Researcher: The target is a RidA family protein from Miniimonas: MTDITRTATPFSYSAAVAAGDLVFLGLHRGFGDDLVAQLDGAIEGVTATLSGYGVSLTSLVKVNVWLRDVADLPTMEHRFERYFPGGEYPARMTATTQFFDADCLVMVEGIAYRGPQG

The starting binder is a nanobody: DVQLVESGGGLVQAGGSLGLSCAASGTTRLAVRMGWYRQAPGKQREMVATSSLLGIIKYADSAKGRFTISRDNAKNTVYLQMNSLKPEDTAVYYCNYELGGFEYGPIDYWGQGTQVTVSS

The predicted pose of the binder on its target:
């Protein structure tokens, strides 16, 4: 029987929902003056959320990156290389969107594979 | 709720050393940032050192070269090694545990504080 577990936020969404072998990540963002600072914060948040399931960024199989400005795409892509130094990248889709917070440049969500649960 | 327990404070003579530690419990989720802040009587709380999950470390100017922050994610614990202590370092030292990644900002948890007193 597959259990559903949730990583709560103080808001009306979960940071993650684990179902069987998969962890579905909700919205993650960081703060700072530029795209790199915000992206680093988002990825630190994903890392922190995944740690609650005993896994790391290497467990990511899928990410969606949402950008406010398509012009930030090259910067985002170059920074992403640093998060996966072994070159084993998750599947990624990148898109643009509007954010409620005018200062927000990037948000990240994704899916991790944590393996069989005993 | 996250619970933080600081230890390692005390009385030390100028030039001496102290090691502080802060263990977090009540969560399996790692902080995006942990750190040490201090507050001397009549002053505002100030950052001393912080360490992020990606390995970004920051020190206050007054701490650089004398203090070293480290963290052990397996024990969910942050440390501050304080060397070459001066009377000006006398303060209550607070552990900070920052949960982040959230849309509307991080959530900070604070320890009760541990007193460090440096005598001349």
């Amino acid at each position: 029987m597959t259990d559903i577990t949730r990583t709560a936020t103080p808001f009306s969404y979960s940071a993650a929902v684990a179902a069987g072998d998969l962890v579905f990540l909700g919205l993650h963002r960081g703060f700072g003056d530029d795209l790199v600072a915000q992206l680093d914060g988002a990825i630190e948040g994903v890392t922190a959320t995944l740690s609650g399931y005993g896994v790391s960024l290497t467990s990511l199989v899928k990410v969606n990156v949402w950008l406010r400005d398509v012009a930030d795409l090259p910067t985002m892509e170059h920074r992403f290389e640093r998060y996966f130094p072994g070159g084993e990248y998750p599947a990624r889709m990148t898109a643009t969107t509007q954010f409620f917070d005018a200062d927000c440049l990037v948000m990240v969500e994704g899916i991790a594979y944590r393996g069989p649960q005993g | 709720d996250v619970q933080l327990v600081e230890s390692g404070g005390g009385l030390v003579q100028a030039g001496g050393s102290l090691g502080l530690s802060c263990a977090a419990s009540g969560t399996t989720r790692l902080a995006v940032r942990m750190g040490w802040y201090r507050q001397a009587p009549g002053k505002q709380r100030e950052m001393v050192a912080t360490s992020s999950l990606l390995g970004i470390i920051k020190y206050a100017d007054s701490a650089k070269g004398r203090f070293t922050i480290s963290r052990d994610n397996a024990k969910n614990t942050v440390y501050l090694q304080m060397n070459s202590l001066k009377p000006e370092d006398t303060a209550v030292y607070y552990c900070n545990y920052e949960l982040g990644g959230f849309e509307y900002g991080p959530i900070d948890y604070w320890g009760q504080g541990t007193q460090v007193t440096v005598s001349s």

How does it sit on the target?

Modeller: Numbered sequentially along each chain, without an antibody scheme, its CDR1 residues Arg29, Leu30 and Val32 and CDR2 residues Ser52, Leu53 and Leu54 line the target helix spanning Asp40 to Ser51. CDR3 reaches the target loops carrying Phe11, Tyr13 and the target's own Arg29. All structures and outcomes here are computed, with no experiment behind them.

Researcher: Taking that design as the current lead, does the Leu54Arg+Ile56Asp+Gly101Trp variant bind more tightly?

Modeller: No, far less tightly in the prediction, with no reliable placement. Leu54 rests against target Asp40, Glu44 and Tyr83, Ile56 grazes Asp40, and Gly101 pairs backbones with target Arg29. New charges or tryptophan's bulk could disturb that fit.

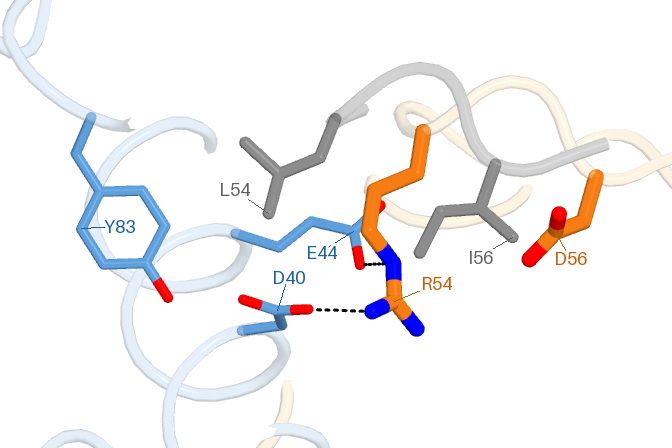
Leu54Arg and Ile56Asp near target Asp40, Glu44 and Tyr83, with old side chains gray, new ones orange and target residues blue. Dashes in these pictures mark polar contacts in a single prediction; the text counts only contacts that most of the models share.

Researcher: Is Thr28Ile+Arg29Phe+Leu30Pro enhancing, neutral or detrimental?

Modeller: Strongly detrimental to predicted affinity, and the pose becomes uncertain. Thr28 makes little contact, but binder Arg29 hydrogen-bonds to target Thr49, and Leu30's backbone to Ser51. Phenylalanine lacks arginine's polar group, and proline may distort that backbone.

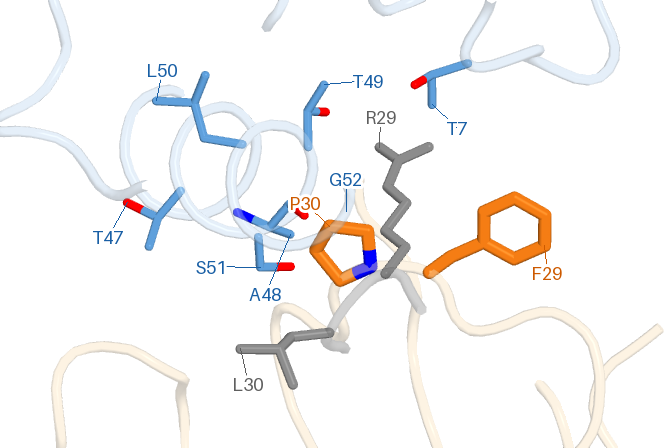
Arg29Phe and Leu30Pro, overlaid on the earlier pose, near target Ala48, Thr49 and Ser51.

Researcher: Is Thr28Asp+Leu30Gly+Glu103Pro likely to hurt the interaction?

Modeller: Yes, it is predicted to hurt badly, leaving no dependable pose. Glycine removes the side chain lying on target Ser51, while proline replaces a residue whose backbone bonds to target Tyr13 and Arg29. This trial cannot separate the three edits.

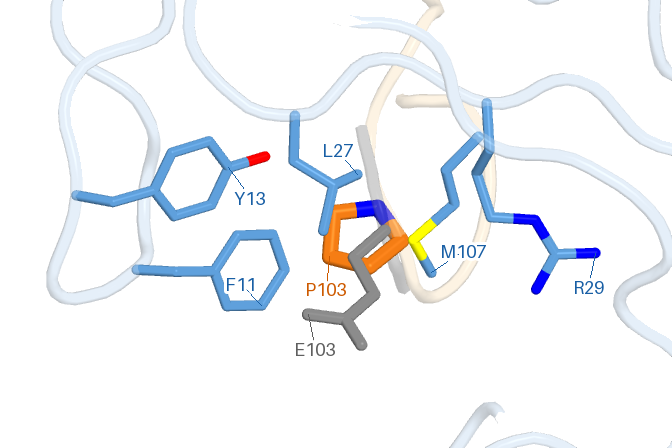
Glu103Pro beside target Tyr13, Leu27 and Arg29.

Researcher: Does binding survive Gly100Asn+Tyr104His+Gly105Ser intact?

Modeller: Yes, predicted binding is about the same, so the current lead stays. Asn100 meets target Phe31, which Ser105 only brushes, and His104 trades tyrosine's contact with Phe11 for a hydrogen bond to target Asp101. Elsewhere, backbone bonds come and go, so gains and losses may cancel.

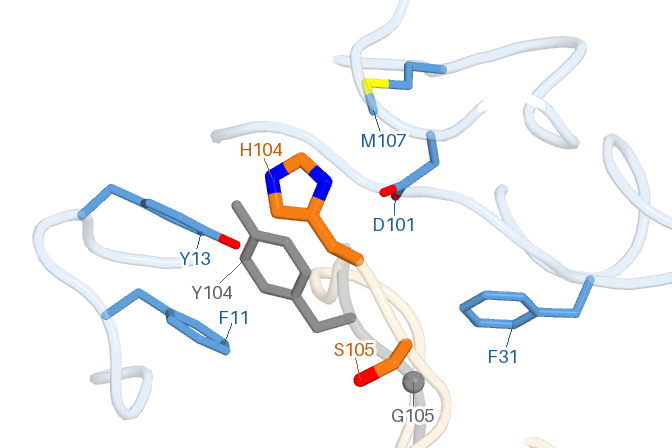
Tyr104His and Gly105Ser near target Phe11, Phe31 and Asp101.

Researcher: Does Gly100Thr+Phe102Val bind more tightly than the current lead?

Modeller: No, it is expected to bind much less tightly, and cannot be placed reliably. Phe102's ring lies against target Thr9 and Phe11, which valine may be too short to reach. Threonine also adds a branched side chain near target Gly45.

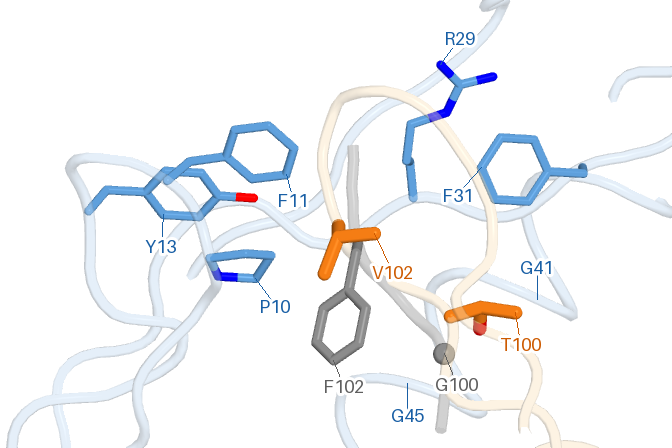
Phe102Val and Gly100Thr near target Phe11, Tyr13 and Gly45.

Researcher: How would you classify Leu30Asn+Ser52His+Leu54His?

Modeller: Highly detrimental, as modelled, with no clear pose. Both leucines along the target helix turn polar, and a ring replaces the small Ser52 hydroxyl that bonds to target Glu44. Lost packing and crowding are both plausible.

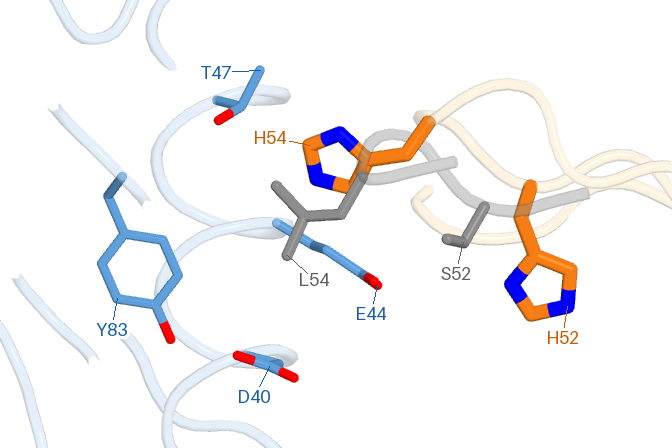
Leu54His and Ser52His near target Asp40, Glu44 and Tyr83.

Researcher: Would Arg29Met+Ser52Leu+Tyr104Val harm the interaction?

Modeller: Yes, the predicted harm is large, and the placement is unresolved. Methionine and leucine cannot reproduce the side-chain hydrogen bonds to target Thr49 and Glu44, and valine removes the aromatic partner of target Phe11. Any of these could contribute.

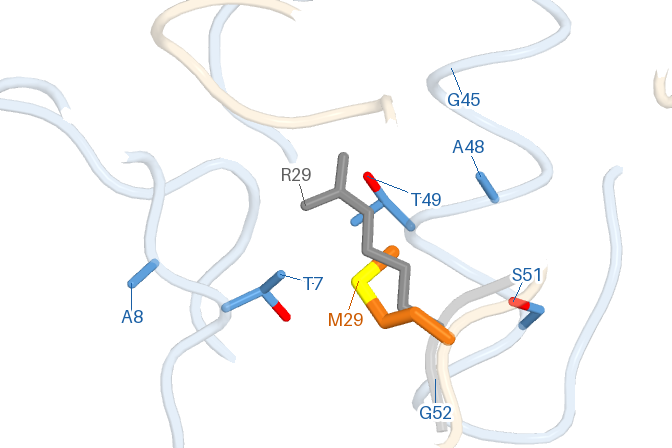
Arg29Met, overlaid on the earlier pose, near target Ala48 and Thr49.

Researcher: Does binding come through Phe102Lys+Tyr104Leu intact?

Modeller: No, predicted binding weakens sharply, without a trustworthy pose. Both original rings touch target Phe11. That patch probably prefers broad aromatic surfaces to a charged lysine and a smaller leucine.

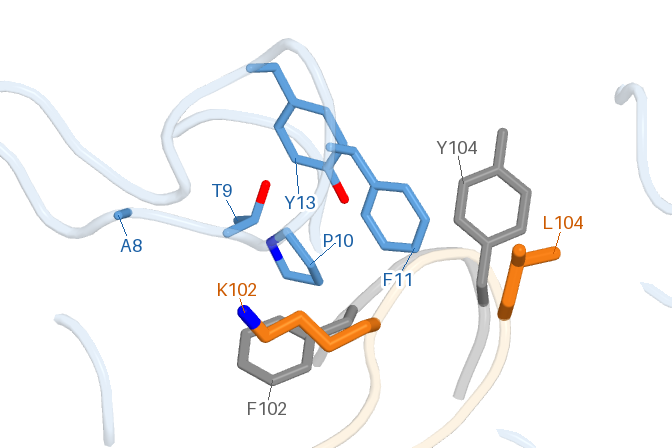
Phe102Lys and Tyr104Leu near target Thr9, Pro10 and Phe11.

Researcher: Is Leu53Gly+Gly100Asp a tighter binder than the current lead?

Modeller: No, a much weaker one by prediction, with no settled placement. Glycine strips away Leu53's packing against target Glu44, Thr47 and Ala48, and may loosen CDR2. Aspartate adds charge near target Gly45, but its share is unknown.

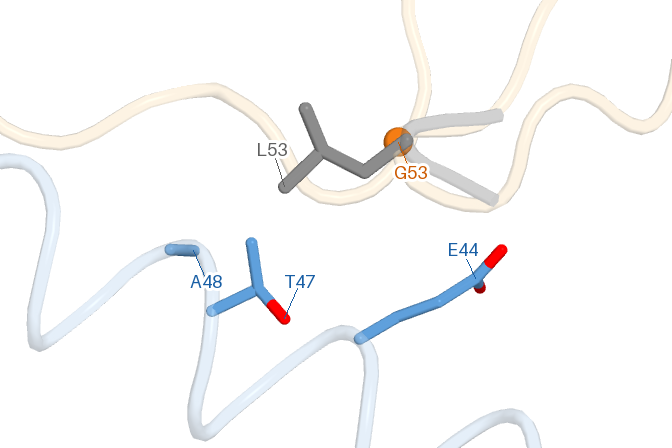
Leu53Gly, overlaid on the earlier pose, near target Glu44, Thr47 and Ala48.

Researcher: Is Arg29Gln+Ser52Arg+Gly101Gln enhancing, neutral or detrimental?

Modeller: Detrimental to computed affinity. Arg52 forms a salt bridge with target Glu44, Gln29 touches Ala48 and Thr49, and Gln101 reaches Phe31. However, the original hydrogen bonds at the edited positions go, as does Leu54's contact with target Asp40. The new contacts apparently fail to compensate.

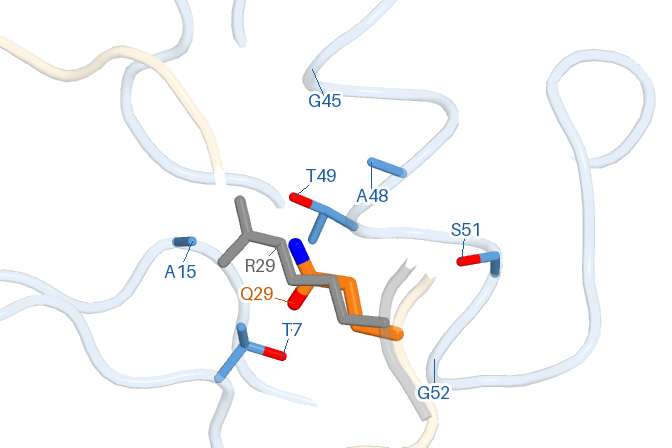
Arg29Gln near target Ala48 and Thr49.

Researcher: Is Gly101Arg+Gly105Ala likely to hurt?

Modeller: Yes, severely in the prediction, which yields no convincing pose. Gly101 bonds to the backbone of target Arg29, and Gly105 skims Phe31. Glycine permits close approaches and unusual backbone angles, which CDR3 may need here.

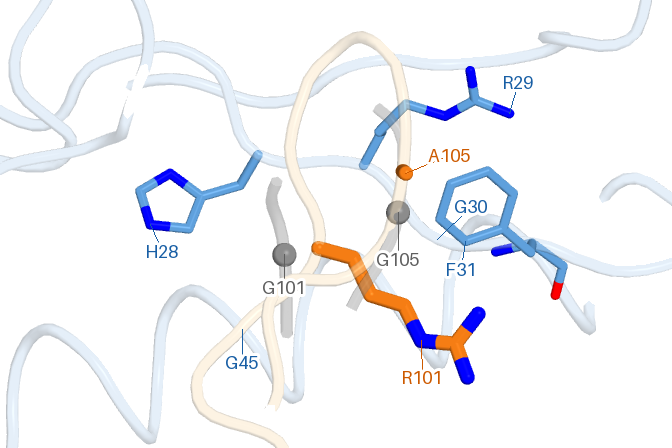
Gly101Arg and Gly105Ala near target His28, Arg29 and Phe31.

Researcher: Does binding survive Arg29Trp+Gly101Glu?

Modeller: No, modelled binding weakens greatly, and the pose is in doubt. A bulky ring replaces the arginine bonded to target Thr49, while glutamate may obstruct the backbone pairing with target Arg29.

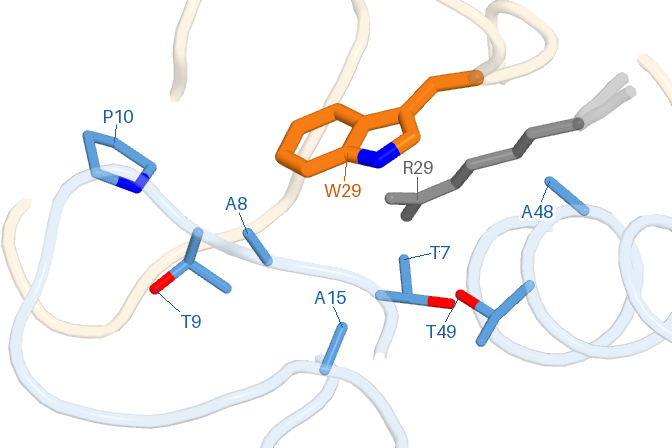
Arg29Trp near target Ala8, Ala48 and Thr49.

Researcher: Does Leu30Lys+Leu53Asn+Glu103Pro bind more tightly than the current lead?

Modeller: Yes, it is predicted to bind more tightly and becomes the current lead. Asn53 keeps leucine's contacts with target Glu44 and Thr47 and adds a hydrogen bond to Glu44's backbone. Pro103 loses glutamate's backbone bonds but nestles against target Tyr13, Leu27 and Arg29. Position 30 shifts from target Ser51 to Ala48, and binder Arg29 from Thr49 to Ala8's backbone. No edit is isolated, but proline at 103 is evidently tolerable in this combination.

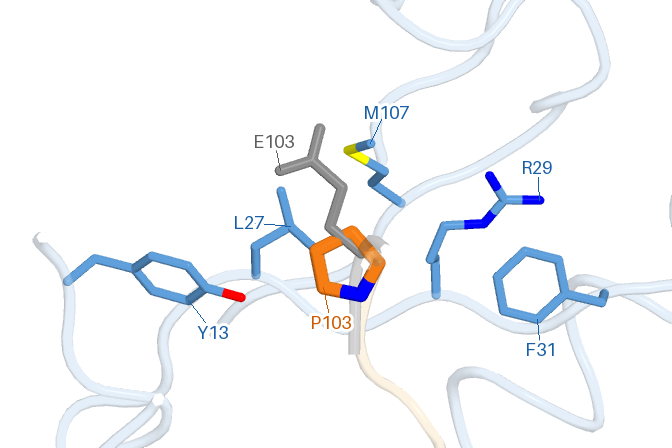
Glu103Pro among target Tyr13, Leu27, Arg29 and Phe31.

Researcher: On that background, how would you classify Asn53Tyr+Leu54Asn+Phe102Trp?

Modeller: Strongly detrimental by prediction, with no reliable placement. It removes the amide bonded to target Glu44 and the leucine lying against Ile43 and Tyr83, probably loosening CDR2's hold. Phe102 makes only glancing contacts in the current lead, so tryptophan's role is unclear.

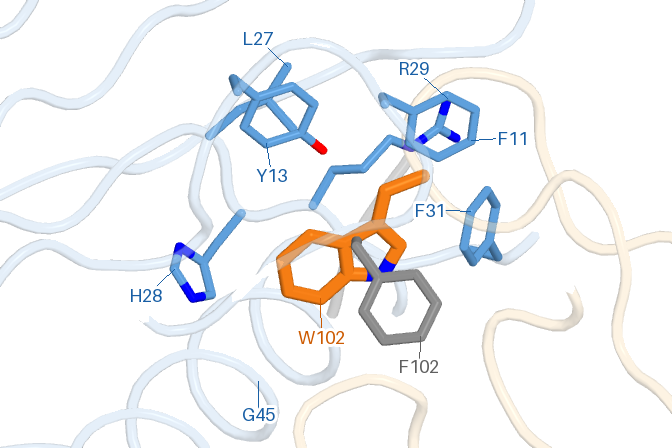
Phe102Trp near target Tyr13, Arg29 and Phe31.

Researcher: Would Arg29His+Asn53Leu hurt the interaction?

Modeller: Yes, a large loss is predicted. His29 touches target Ala48, and Leu53 touches Thr47 and Ala48, but the bonds to the backbones of Ala8 and Glu44 disappear. Packing seems a poor substitute for them here, even though leucine is the starting residue.

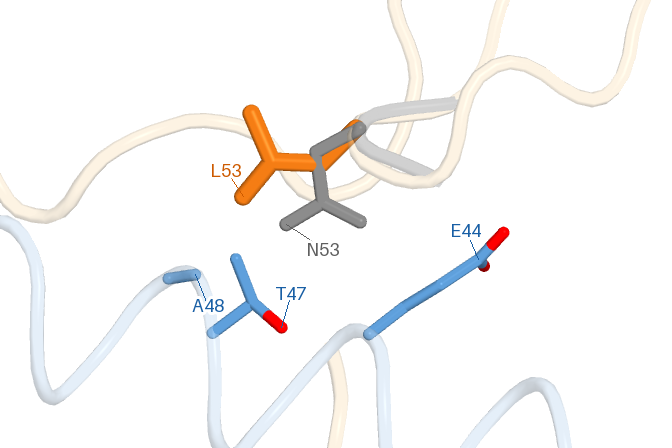
Asn53Leu near target Glu44, Thr47 and Ala48.

Researcher: Does binding stay intact with Arg29Thr+Ser52Tyr?

Modeller: No, it is expected to weaken greatly, and no clear pose emerges. Threonine is probably too short to reach target Ala8 as arginine does, and tyrosine may not fit where serine bonds to Glu44.

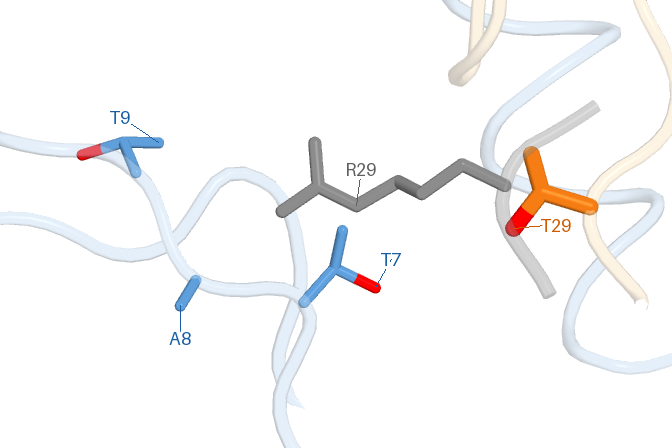
Arg29Thr, overlaid on the earlier pose, near target Thr7, Ala8 and Thr9.

Researcher: Does Gly100Asp+Pro103Arg bind more tightly than the current lead?

Modeller: Yes, more tightly as modelled, and both edits carry forward. Arg103 keeps proline's contact with target Leu27, exchanges Tyr13 and Arg29 for Phe11, and forms a salt bridge with target Asp101. Its long chain and positive tip seem suited to a nonpolar patch bordered by an acid. Asp100 settles against target Gly45, and Phe102 against Thr9 and Ala15, although binder Arg29 and Gly101 lose their hydrogen bonds to the target backbone.

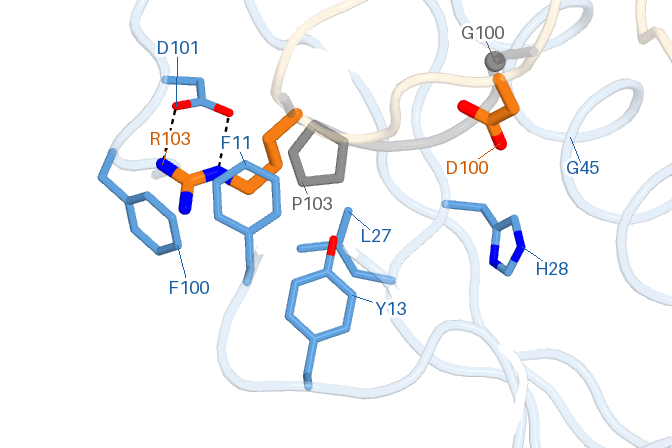
Pro103Arg and Gly100Asp near target Phe11, Leu27, Gly45 and Asp101.

Researcher: Is Thr28Asp+Lys30Leu enhancing, neutral or detrimental?

Modeller: Enhancing for predicted affinity, making this the current lead. Lys30 now only grazes target Ala48 and Ser51, whereas the restored leucine rests against both, plausibly a better nonpolar fit to the helix. Position 28 has no steady contact before or after, so contacts cannot explain any contribution from aspartate.

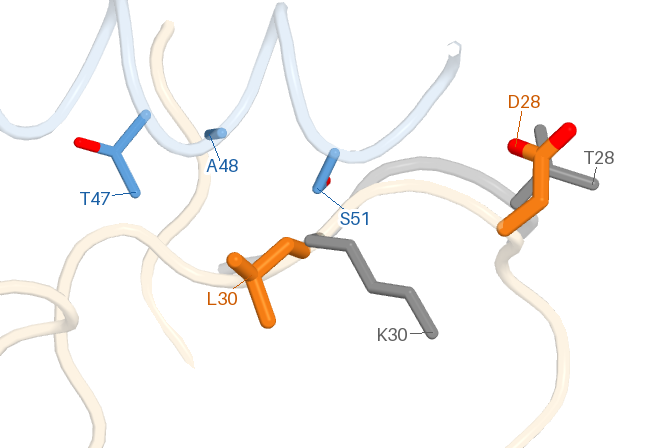
Lys30Leu and Thr28Asp near target Thr47, Ala48 and Ser51.

Researcher: Is Leu54Val+Arg103Tyr likely to hurt?

Modeller: Yes, it is predicted to hurt. Val54 touches target Glu44 and Thr47 but loses leucine's reach to Ile43 and Tyr83. Tyr103 packs broadly and bonds through its backbone to target Arg29, yet replaces the salt bridge to Asp101 with a hydrogen bond. Tyr104 also leaves target Pro10. The shorter reach or the lost charge could be responsible.

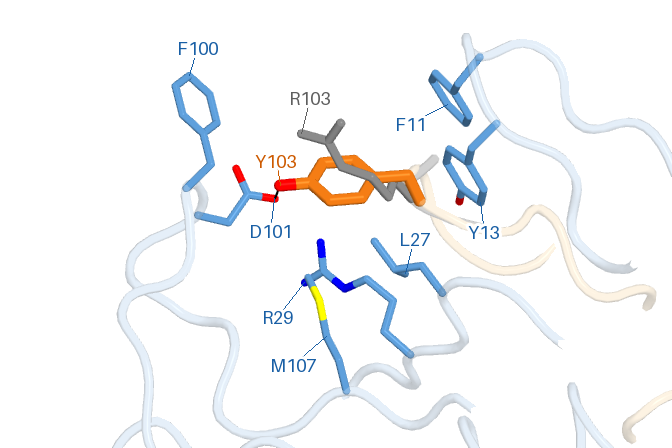
Arg103Tyr near target Phe11, Leu27, Arg29 and Asp101.

Researcher: Which design is best overall?

Modeller: The one carrying Thr28Asp+Leu53Asn+Gly100Asp+Glu103Arg relative to the start, with Leu30 restored. It is predicted to bind far better than the starting design, through a confidently modelled interface.

Its sequence is: DVQLVESGGGLVQAGGSLGLSCAASGTDRLAVRMGWYRQAPGKQREMVATSSNLGIIKYADSAKGRFTISRDNAKNTVYLQMNSLKPEDTAVYYCNYELDGFRYGPIDYWGQGTQVTVSS

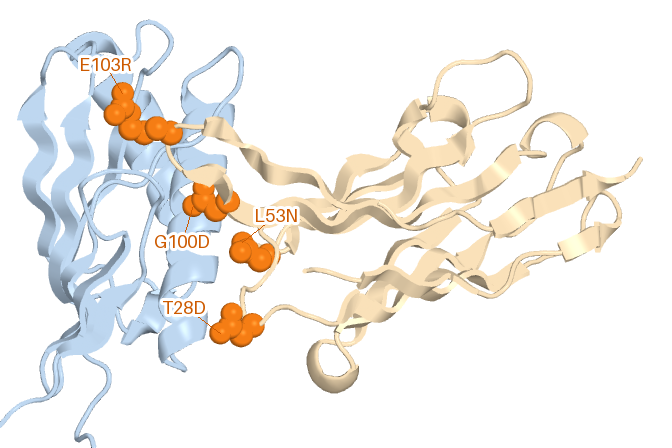
The whole final complex, with the target pale blue, the binder pale orange and side chains that differ from the start as orange spheres.

Researcher: What does this target want from a binder?

Modeller: Along the target helix, the predictions favor polar partners around Glu44, flanked by nonpolar packing. Binder Ser52 offers a small hydroxyl, Asn53 an amide for Glu44's backbone, and Arg33, which no trial alters, a salt bridge. Leucine suits position 30, against target Ala48 and Ser51, and position 54, against Ile43 and Tyr83.

In CDR3, they favor arginine at 103, spanning target Phe11 and Leu27 to reach Asp101, together with binder Asp100 against Gly45. Rings suit the neighboring positions: Phe102 against target Thr9 and Ala15, and Tyr104 against Pro10 and Phe11, though histidine at 104 is tolerated in one combination.

They argue against bulk at binder position 52, shorter or polar residues at 54, and replacing Gly101 or Phe102. Every variant replacing binder Arg29 also fares worse, although the final contacts do not explain why. Because every trial combines edits, these preferences are inferences, and an edit from a losing combination can still belong in a winning one, as Thr28Asp and Gly100Asp do.